An antibody Fv and its variants against a bacterial NIL domain-containing protein

The starting design is an antibody Fv that sits against helices and an adjoining loop of its target, a bacterial NIL domain-containing protein. All structures and outcomes here are computational predictions, not laboratory measurements. Residues are numbered sequentially along each chain, not by an antibody scheme.

Target sequence: MKRVPARAGRARRGAVTRAKFYLTYPKALVKEPLIYQMSKKFDLGFNVRSASVSEEIGIIALELDGVQDEIDAAVAWFREHGVTVEPIEKNIIE

Starting design: VH: EVQLVQSGAEVKKPGSSVKVSCKASGYNFIYSFMHWVRQAPGQGLEWIGEILPLIGRAKYNQKFKDRATLTVDKSTSTAYMELSSLRSEDTAVYYCARMPLFYIDGRLDVWGQGTLVTVSS VL: DIQMTQSPSSVSASVGDRVTITCKASQSINNFLAWYQQKPGKSPKLLIYKAGTLQSGVPSRFSDSGSGTDFTLTISSLQPEDFATYFCQQDVSTPYTFGGGTKVEIK

Folding the sequences together gives this model.
């Protein structure tokens, strides 16, 4: 997995952070390349930690790296499409 | 309904700058990317960059990165494209076009009418 | 940058003809291709996106085929309103490049 770096000439909006989520895809979305499309739209690094996908449901553990505004926008984007997004409790040591 | 209305034609001298506006109506402005594309006379289409008004982040074609600046004014639902250090080869029609954020795929589904920028000495 | 090569650069055709336009990408773009129609003095209009999906309001005589690098736009029975220039565009990676265009002219 590769992070998408910030481009030159754009001011940094905040510190890069790492956040983890469970994504639950309904049947209508199981075959859609949502994580790829998210990566085109938002300036984030990501890592798929696990995936369990059947014809009826997809459950994906996803890690996002980036400034908080980008992470929040990506989460909103998933939710707008009907993906359930559940934050995995943040380890404060990290 | 959904409309993108651009500022009028401009005649500029080499070395100057131009700022083209694109006023959006009929949709929620901050939840769509605004793209900028130009077309020189008799030529094809060239992508300049995009901006997401929701978070104010722009991406640029590397060709234009040092000269183009994309901005938005959320209060007036208006996108701006500024191109500096103009040359005669920058003579073109400049378009804004939207790409809805919340569609799964990307598509430029509504275009502005275009703004002719002429650069001549 | 991904180069998009269209052919032919122009085609002369009559009303009712079948017209085929090709678009070739310099590397795989999967199915992330859009087609636009542009009439003289007008802005482009989206016809097809995600290689095969017709935009709302576009007549069914328009279709496309292909994936990966080789794509074809087909107008099955050319109508008077179809005389225009057609562009393909990849939306895989920035810069989102366009083909050079194909002008469809009346014979």
């Amino acid at each position: 997995m590769k992070r998408v770096p910030a481009r030159a000439g754009r001011a940094r909006r905040g510190a890069v952070t790492r956040a983890k989520f469970y994504l639950t895809y309904p049947k209508a979305l199981v075959k859609e390349p949502l994580i790829y499309q998210m990566s085109k739209k938002f300036d984030l690094g990501f890592n798929v930690r696990s995936a369990s996908v059947s014809e009826e449901i997809g459950i994906i553990a996803l890690e996002l790296d980036g400034v908080q505004d980008e992470i929040d926008a990506a989460v909103a984007w998933f939710r707008e499409h009907g993906v359930t997004v559940e934050p995995i409790e943040k380890n404060i040591i990290e | 309904e959904v409309q993108l209305v651009q500022s009028g034609a401009e005649v500029k001298k080499p070395g100057s700058s131009v700022k083209v506006s694109c006023k959006a109506s009929g949709y929620n402005f901050i939840y769509s990317f605004m793209h900028w594309v130009r077309q020189a006379p008799g030529q094809g289409l060239e992508w300049i960059g995009e901006i997401l008004p929701l978070i104010g982040r722009a991406k640029y074609n590397q060709k234009f990165k040092d000269r183009a600046t994309l901005t938005v004014d959320k209060s007036t639902s208006t996108a701006y494209m500024e191109l500096s250090s103009l040359r005669s080869e920058d003579t073109a029609v400049y378009y804004c076009a939207r790409m809805p954020l919340f569609y799964i795929d990307g598509r430029l589904d509504v275009w502005g009418q275009g703004t002719l920028v002429t650069v001549s000495s | 940058d991904i180069q998009m090569t269209q052919s032919p650069s122009s085609v002369s055709a009559s009303v009712g003809d079948r017209v085929t336009i090709t678009c070739k990408a310099s590397q795989s773009i999967n199915n992330f291709l859009a087609w636009y129609q542009q009439k003289p003095g007008k802005s482009p209009k989206l016809l097809i996106y995600k290689a095969g999906t017709l935009q709302s309001g576009v007549p069914s005589r328009f279709s496309d085929s292909g994936s990966g690098t080789d794509f074809t736009l087909t107008i099955s029975s050319l109508q008077p309103e179809d005389f225009a220039t057609y562009f393909c565009q990849q939306d895989v990676s920035t810069p989102y490049t366009f083909g050079g265009g194909t002008k469809v002219e009346i014979k």

Heavy-chain CDR-H2 lies against target Lys41, Phe42, Asp69 and Glu70, while CDR-H3 covers target Leu34, Phe42, Trp77, Glu80 and His81. Heavy-chain Phe33 rests on target Lys41. The light chain meets target Tyr36, and its Lys50 and Asp91 form salt bridges with target Glu32 and Lys40, respectively. Each variant is compared with the baseline, the best design up to that point.

1. Light-chain F32E replaces a CDR-L1 phenylalanine that lies against target Tyr36. If this edit is introduced, binding is predicted to improve, and the variant becomes the baseline. The glutamate still packs against target Tyr36, hydrogen-bonds to it and forms a salt bridge with target Lys40. These polar contacts probably outweigh a lost backbone hydrogen bond between light-chain Val92 and target Tyr36.

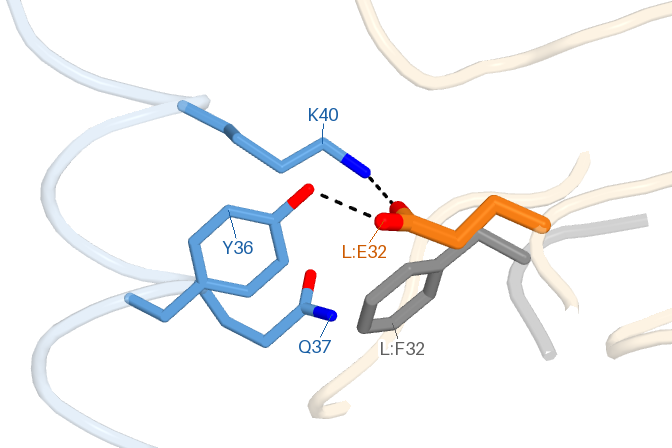
Light-chain F32E, with the old side chain gray, the new one orange, and target Tyr36, Gln37 and Lys40 blue. Each close-up shows one of several predicted models, with close polar atoms joined by dashes; the discussion ignores those that don't recur across predictions.

2. Heavy-chain L52I alters a CDR-H2 leucine resting on target Phe42. The variant is predicted to be a far weaker binder than the baseline. No reliable bound arrangement emerges; branching nearer the backbone may spoil the fit despite similar hydrophobicity.

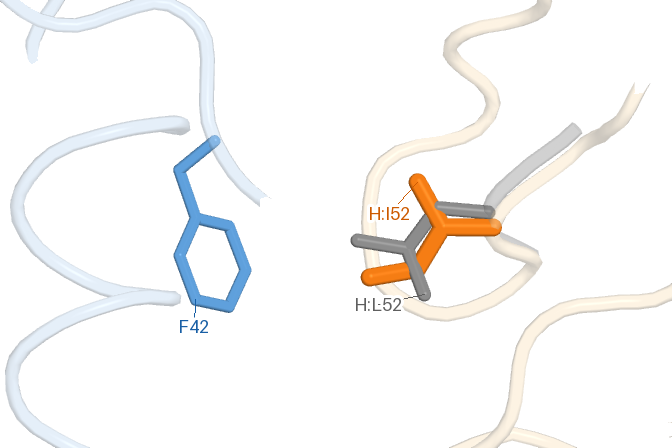
Heavy-chain L52I beside target Phe42.

3. The edit is heavy-chain K59R, at a CDR-H2 lysine that only grazes target Lys40 and Asp43. The computed outcome is an improvement, and the edit is kept. The arginine hydrogen-bonds to the backbone of target Lys40 and Lys41, and both it and heavy-chain Arg57 gain salt bridges with target Asp43. Its broad guanidinium group likely reaches more partners at once than lysine's amine.

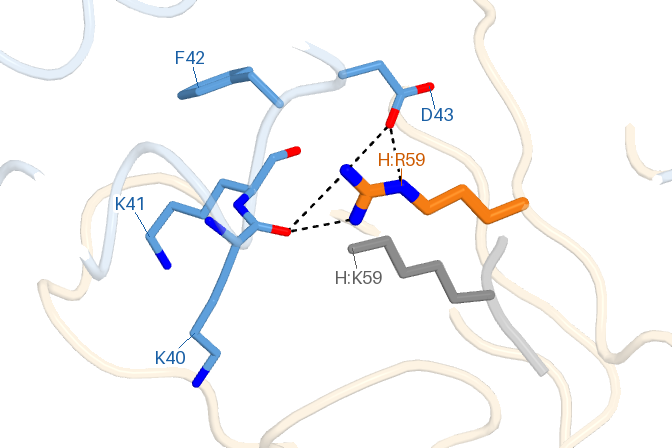
Heavy-chain K59R with target Lys40, Lys41, Phe42 and Asp43.

4. Heavy-chain R57N+R59K replaces two arginines that hydrogen-bond to the target backbone and pair with its Asp43, the first also pairing with its Glu70. The prediction for binding is a large loss. The complex is left uncertain, plausibly because this polar network is disrupted. R59K reverses a favorable edit, but the effect of R57N is not isolated.

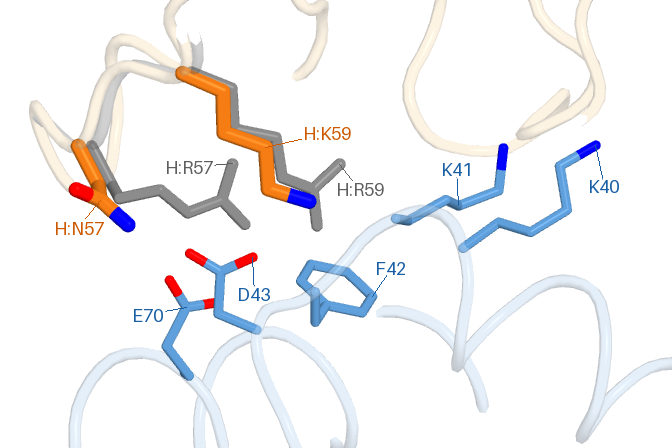
Heavy-chain R57N+R59K overlaid on the baseline pose, with target Lys40, Lys41, Phe42, Asp43 and Glu70.

5. Heavy-chain F102Y changes a CDR-H3 residue that packs against target Trp77 and Glu80 and makes a backbone hydrogen bond to target His81. When introduced, it has essentially no effect on predicted binding, and the baseline stands. The tyrosine only brushes target Glu80 and His81. Heavy-chain Leu101 gains a backbone hydrogen bond to target His81 but leaves target Phe42, and heavy-chain Tyr103 loses its bond to target Lys41. The contacts do not readily explain the even result.

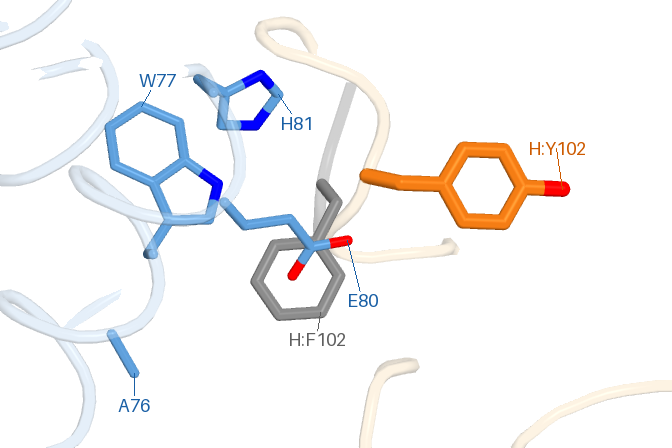
Heavy-chain F102Y with target Ala76, Trp77, Glu80 and His81.

6. Heavy-chain R57W replaces the arginine linking target Asp43, Glu70 and the Lys41 backbone. If it is introduced, binding is expected to weaken greatly. No dependable pose results, probably because the bulky, neutral indole can make neither salt bridge.

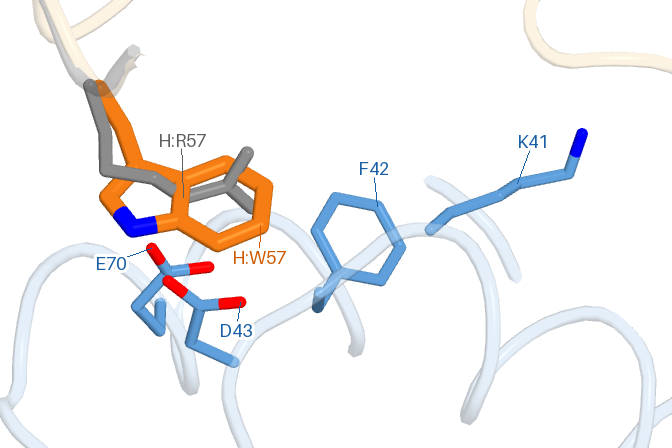
Heavy-chain R57W overlaid on the baseline pose, with target Lys41, Phe42, Asp43 and Glu70.

7. Heavy-chain R57L + light-chain V92D changes the same arginine and a CDR-L3 valine in marginal contact with target Tyr36 and Lys40. This variant is modelled as a much weaker binder, with no clear placement on the target. Lost salt bridges are a plausible cause, although the pair alone cannot apportion the effect.

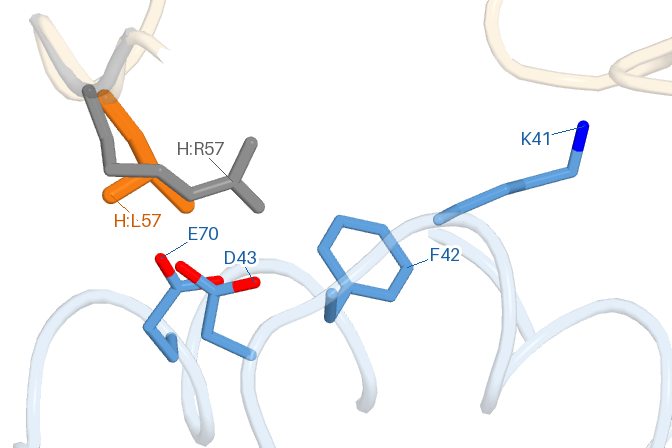
Heavy-chain R57L from the paired variant, overlaid on the baseline pose, with target Lys41, Phe42, Asp43 and Glu70.

8. The edit is heavy-chain I55Y, where a CDR-H2 isoleucine leans on target Asp69 and Glu70. The predicted outcome is a steep decline. The new contacts are uncertain, but the ring may be too large to sit against this helix.

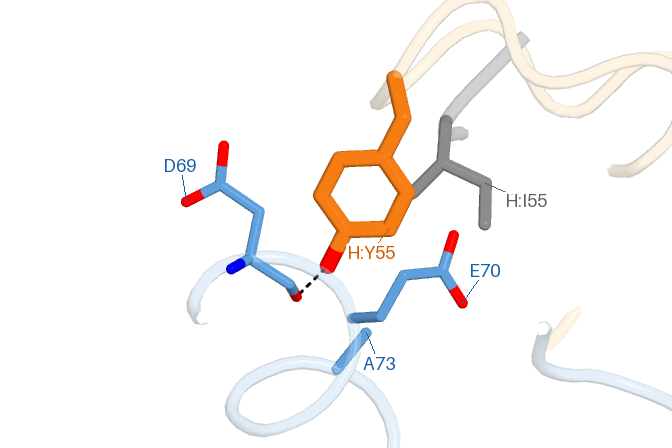
Heavy-chain I55Y with target Asp69, Glu70 and Ala73.

9. Heavy-chain L54I alters a CDR-H2 leucine touching target Ala73. The computed result is a large loss of binding, without a well-defined complex. So small a contact hardly explains this; a β-branched side chain may disturb the loop's shape.

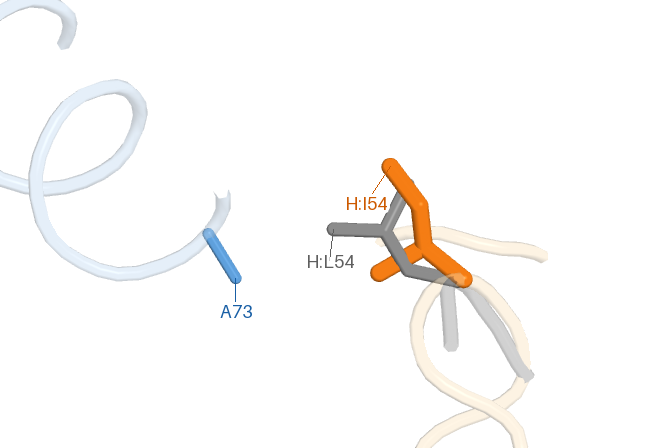
Heavy-chain L54I overlaid on the baseline pose, beside target Ala73.

10. Heavy-chain F102G removes the ring lying against target Trp77 and Glu80. The edit severely impairs predicted binding. Glycine keeps the backbone hydrogen bond to target His81, but the pose shifts. Heavy-chain Ile55 gains contact with target Ala73, while heavy-chain Arg57 and Leu101 lose their packing against target Asp43 and Phe42, respectively, and heavy-chain Tyr103 loses its bond to target Lys41. Lost bulk and added flexibility probably unsettle CDR-H3.

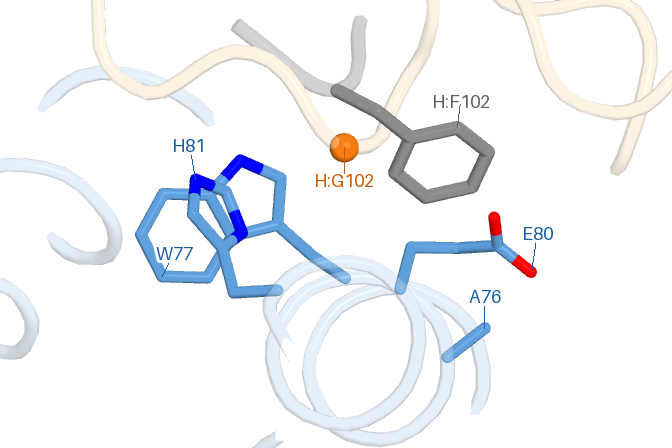
Heavy-chain F102G with target Ala76, Trp77, Glu80 and His81.

11. Heavy-chain R59E+L101D replaces an arginine paired with target Asp43 and a CDR-H3 leucine packed against target Phe42 and Trp77. If both edits are introduced, binding is predicted to weaken sharply, and no credible pose remains. Repulsion from target Asp43 and a charge against aromatic rings could each contribute.

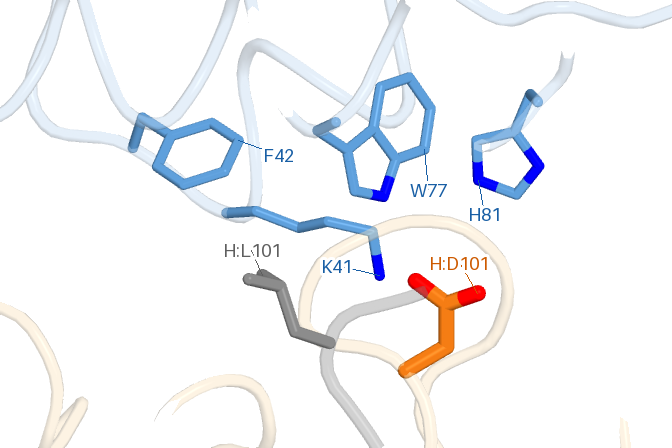
Heavy-chain L101D from the paired variant, overlaid on the baseline pose, with target Lys41, Phe42, Trp77 and His81.

12. Heavy-chain R57L, now alone, removes the arginine between target Asp43 and Glu70. The variant is a far weaker binder in the prediction, and its placement is unresolved. This edit thus suffices for a large loss without light-chain V92D, presumably because leucine offers neither charge nor side-chain hydrogen bonds.

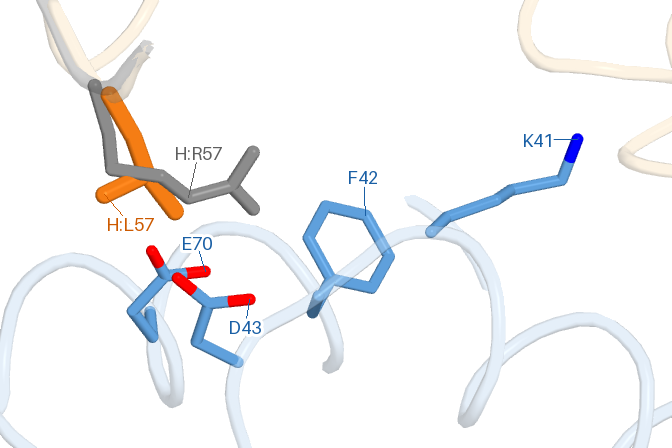
Heavy-chain R57L overlaid on the baseline pose, with target Lys41, Phe42, Asp43 and Glu70.

13. The edit is heavy-chain I55N, at the isoleucine against target Asp69 and Glu70. The modelled outcome is a large decline, with no settled arrangement. Together with I55Y, this suggests that the position needs compact, nonpolar packing despite its acidic neighbors.

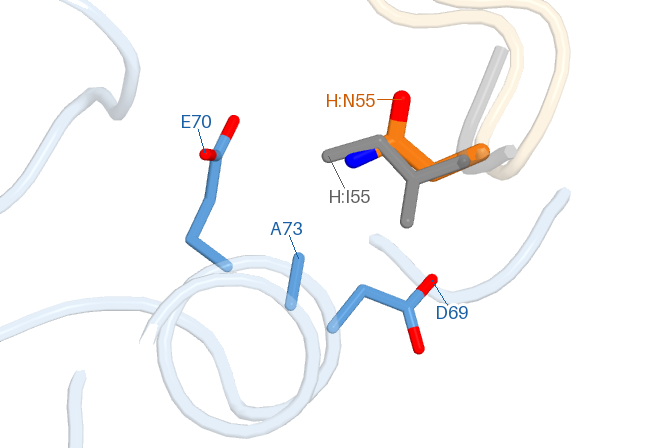
Heavy-chain I55N overlaid on the baseline pose, with target Asp69, Glu70 and Ala73.

14. Heavy-chain L101E replaces the leucine that contacts target Phe42 and Trp77 and makes a backbone hydrogen bond to the latter. The prediction for binding is a large loss. New contacts cannot be assigned, but burying a carboxylate against this aromatic patch is likely costly.

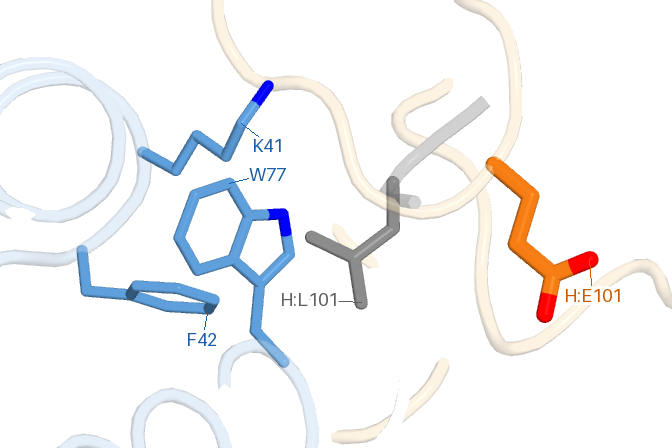
Heavy-chain L101E overlaid on the baseline pose, with target Lys41, Phe42 and Trp77.

15. Heavy-chain R59Q replaces the arginine holding target Asp43 and the backbone of target Lys40 and Lys41. When introduced, it greatly impairs computed binding and leaves the pose in doubt. Glutamine can donate hydrogen bonds, but it lacks the charge and probably the reach for this network.

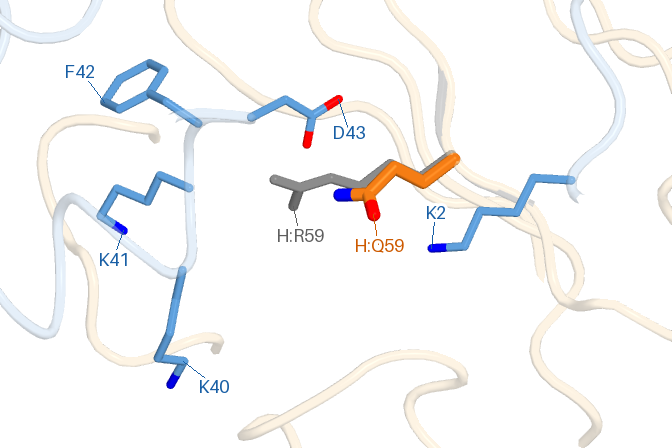
Heavy-chain R59Q overlaid on the baseline pose, with target Lys2, Lys40, Lys41, Phe42 and Asp43.

16. Heavy-chain G56D+D105Q changes a CDR-H2 glycine with no consistent target contact and a CDR-H3 aspartate that skims target Gln37 and Lys41. The variant is predicted to be a stronger binder, and both edits are kept. The new aspartate and glutamine only lightly touch target Gly9 and Gln37, respectively. Heavy-chain Arg59 gains a hydrogen bond to the backbone of target Phe42, while heavy-chain Leu54 loses its packing against target Ala73. The benefit may be indirect and cannot be assigned to either edit.

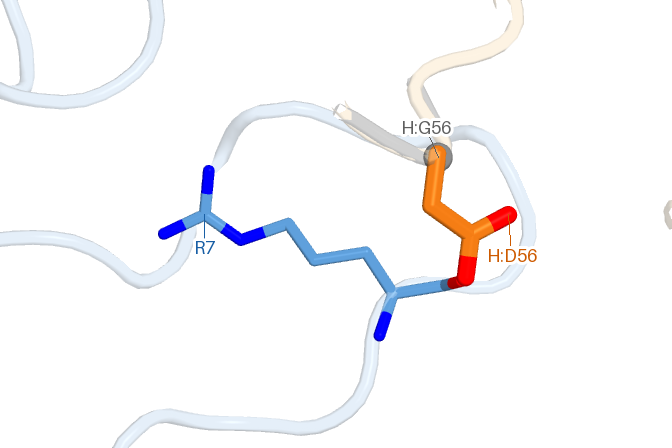
Heavy-chain G56D with target Arg7.

The best design overall combines light-chain F32E with heavy-chain G56D+K59R+D105Q. It is predicted to bind far better than the starting design, through a confidently modelled interface.

Final design: VH: EVQLVQSGAEVKKPGSSVKVSCKASGYNFIYSFMHWVRQAPGQGLEWIGEILPLIDRARYNQKFKDRATLTVDKSTSTAYMELSSLRSEDTAVYYCARMPLFYIQGRLDVWGQGTLVTVSS VL: DIQMTQSPSSVSASVGDRVTITCKASQSINNELAWYQQKPGKSPKLLIYKAGTLQSGVPSRFSDSGSGTDFTLTISSLQPEDFATYFCQQDVSTPYTFGGGTKVEIK

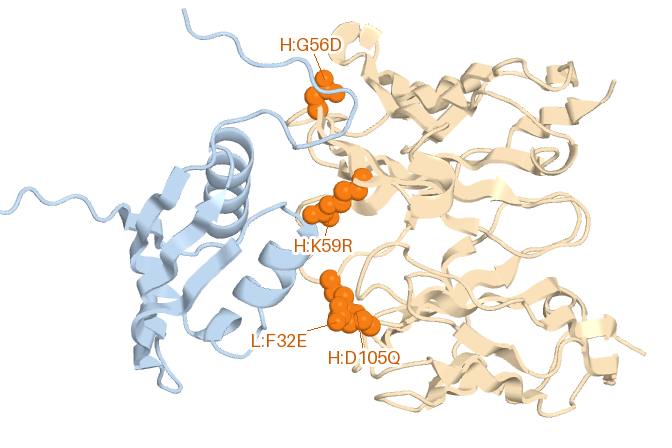
The final complex, with the target pale blue, the binder pale orange and side chains that differ from the start as orange spheres.

The predictions favor a binder that surrounds the target stretch from Lys40 to Asp43 with complementary polar groups. Arginines at heavy-chain positions 57 and 59 engage its backbone and Asp43, the former also reaching target Glu70. Acidic side chains at light-chain positions 32 and 91 pair with target Lys40, and light-chain Glu32 also hydrogen-bonds to target Tyr36 and Gln37. Heavy-chain Asp56 and Gln105 are supported only as a pair.

Nonpolar packing completes the modelled interface. On the heavy chain, the predictions favor Leu52 and Leu101 against target Phe42, Ile55 against target Asp69 and Glu70, and an aromatic ring, phenylalanine or tyrosine, at position 102. Heavy-chain Phe33 and Ile104 also pack against the target but are not varied. The heavy-chain changes they disfavor are neutral replacements for either arginine, an acid at 101, glycine at 102, tyrosine or asparagine at 55, and even the seemingly mild exchange of leucine for isoleucine at 52 or 54.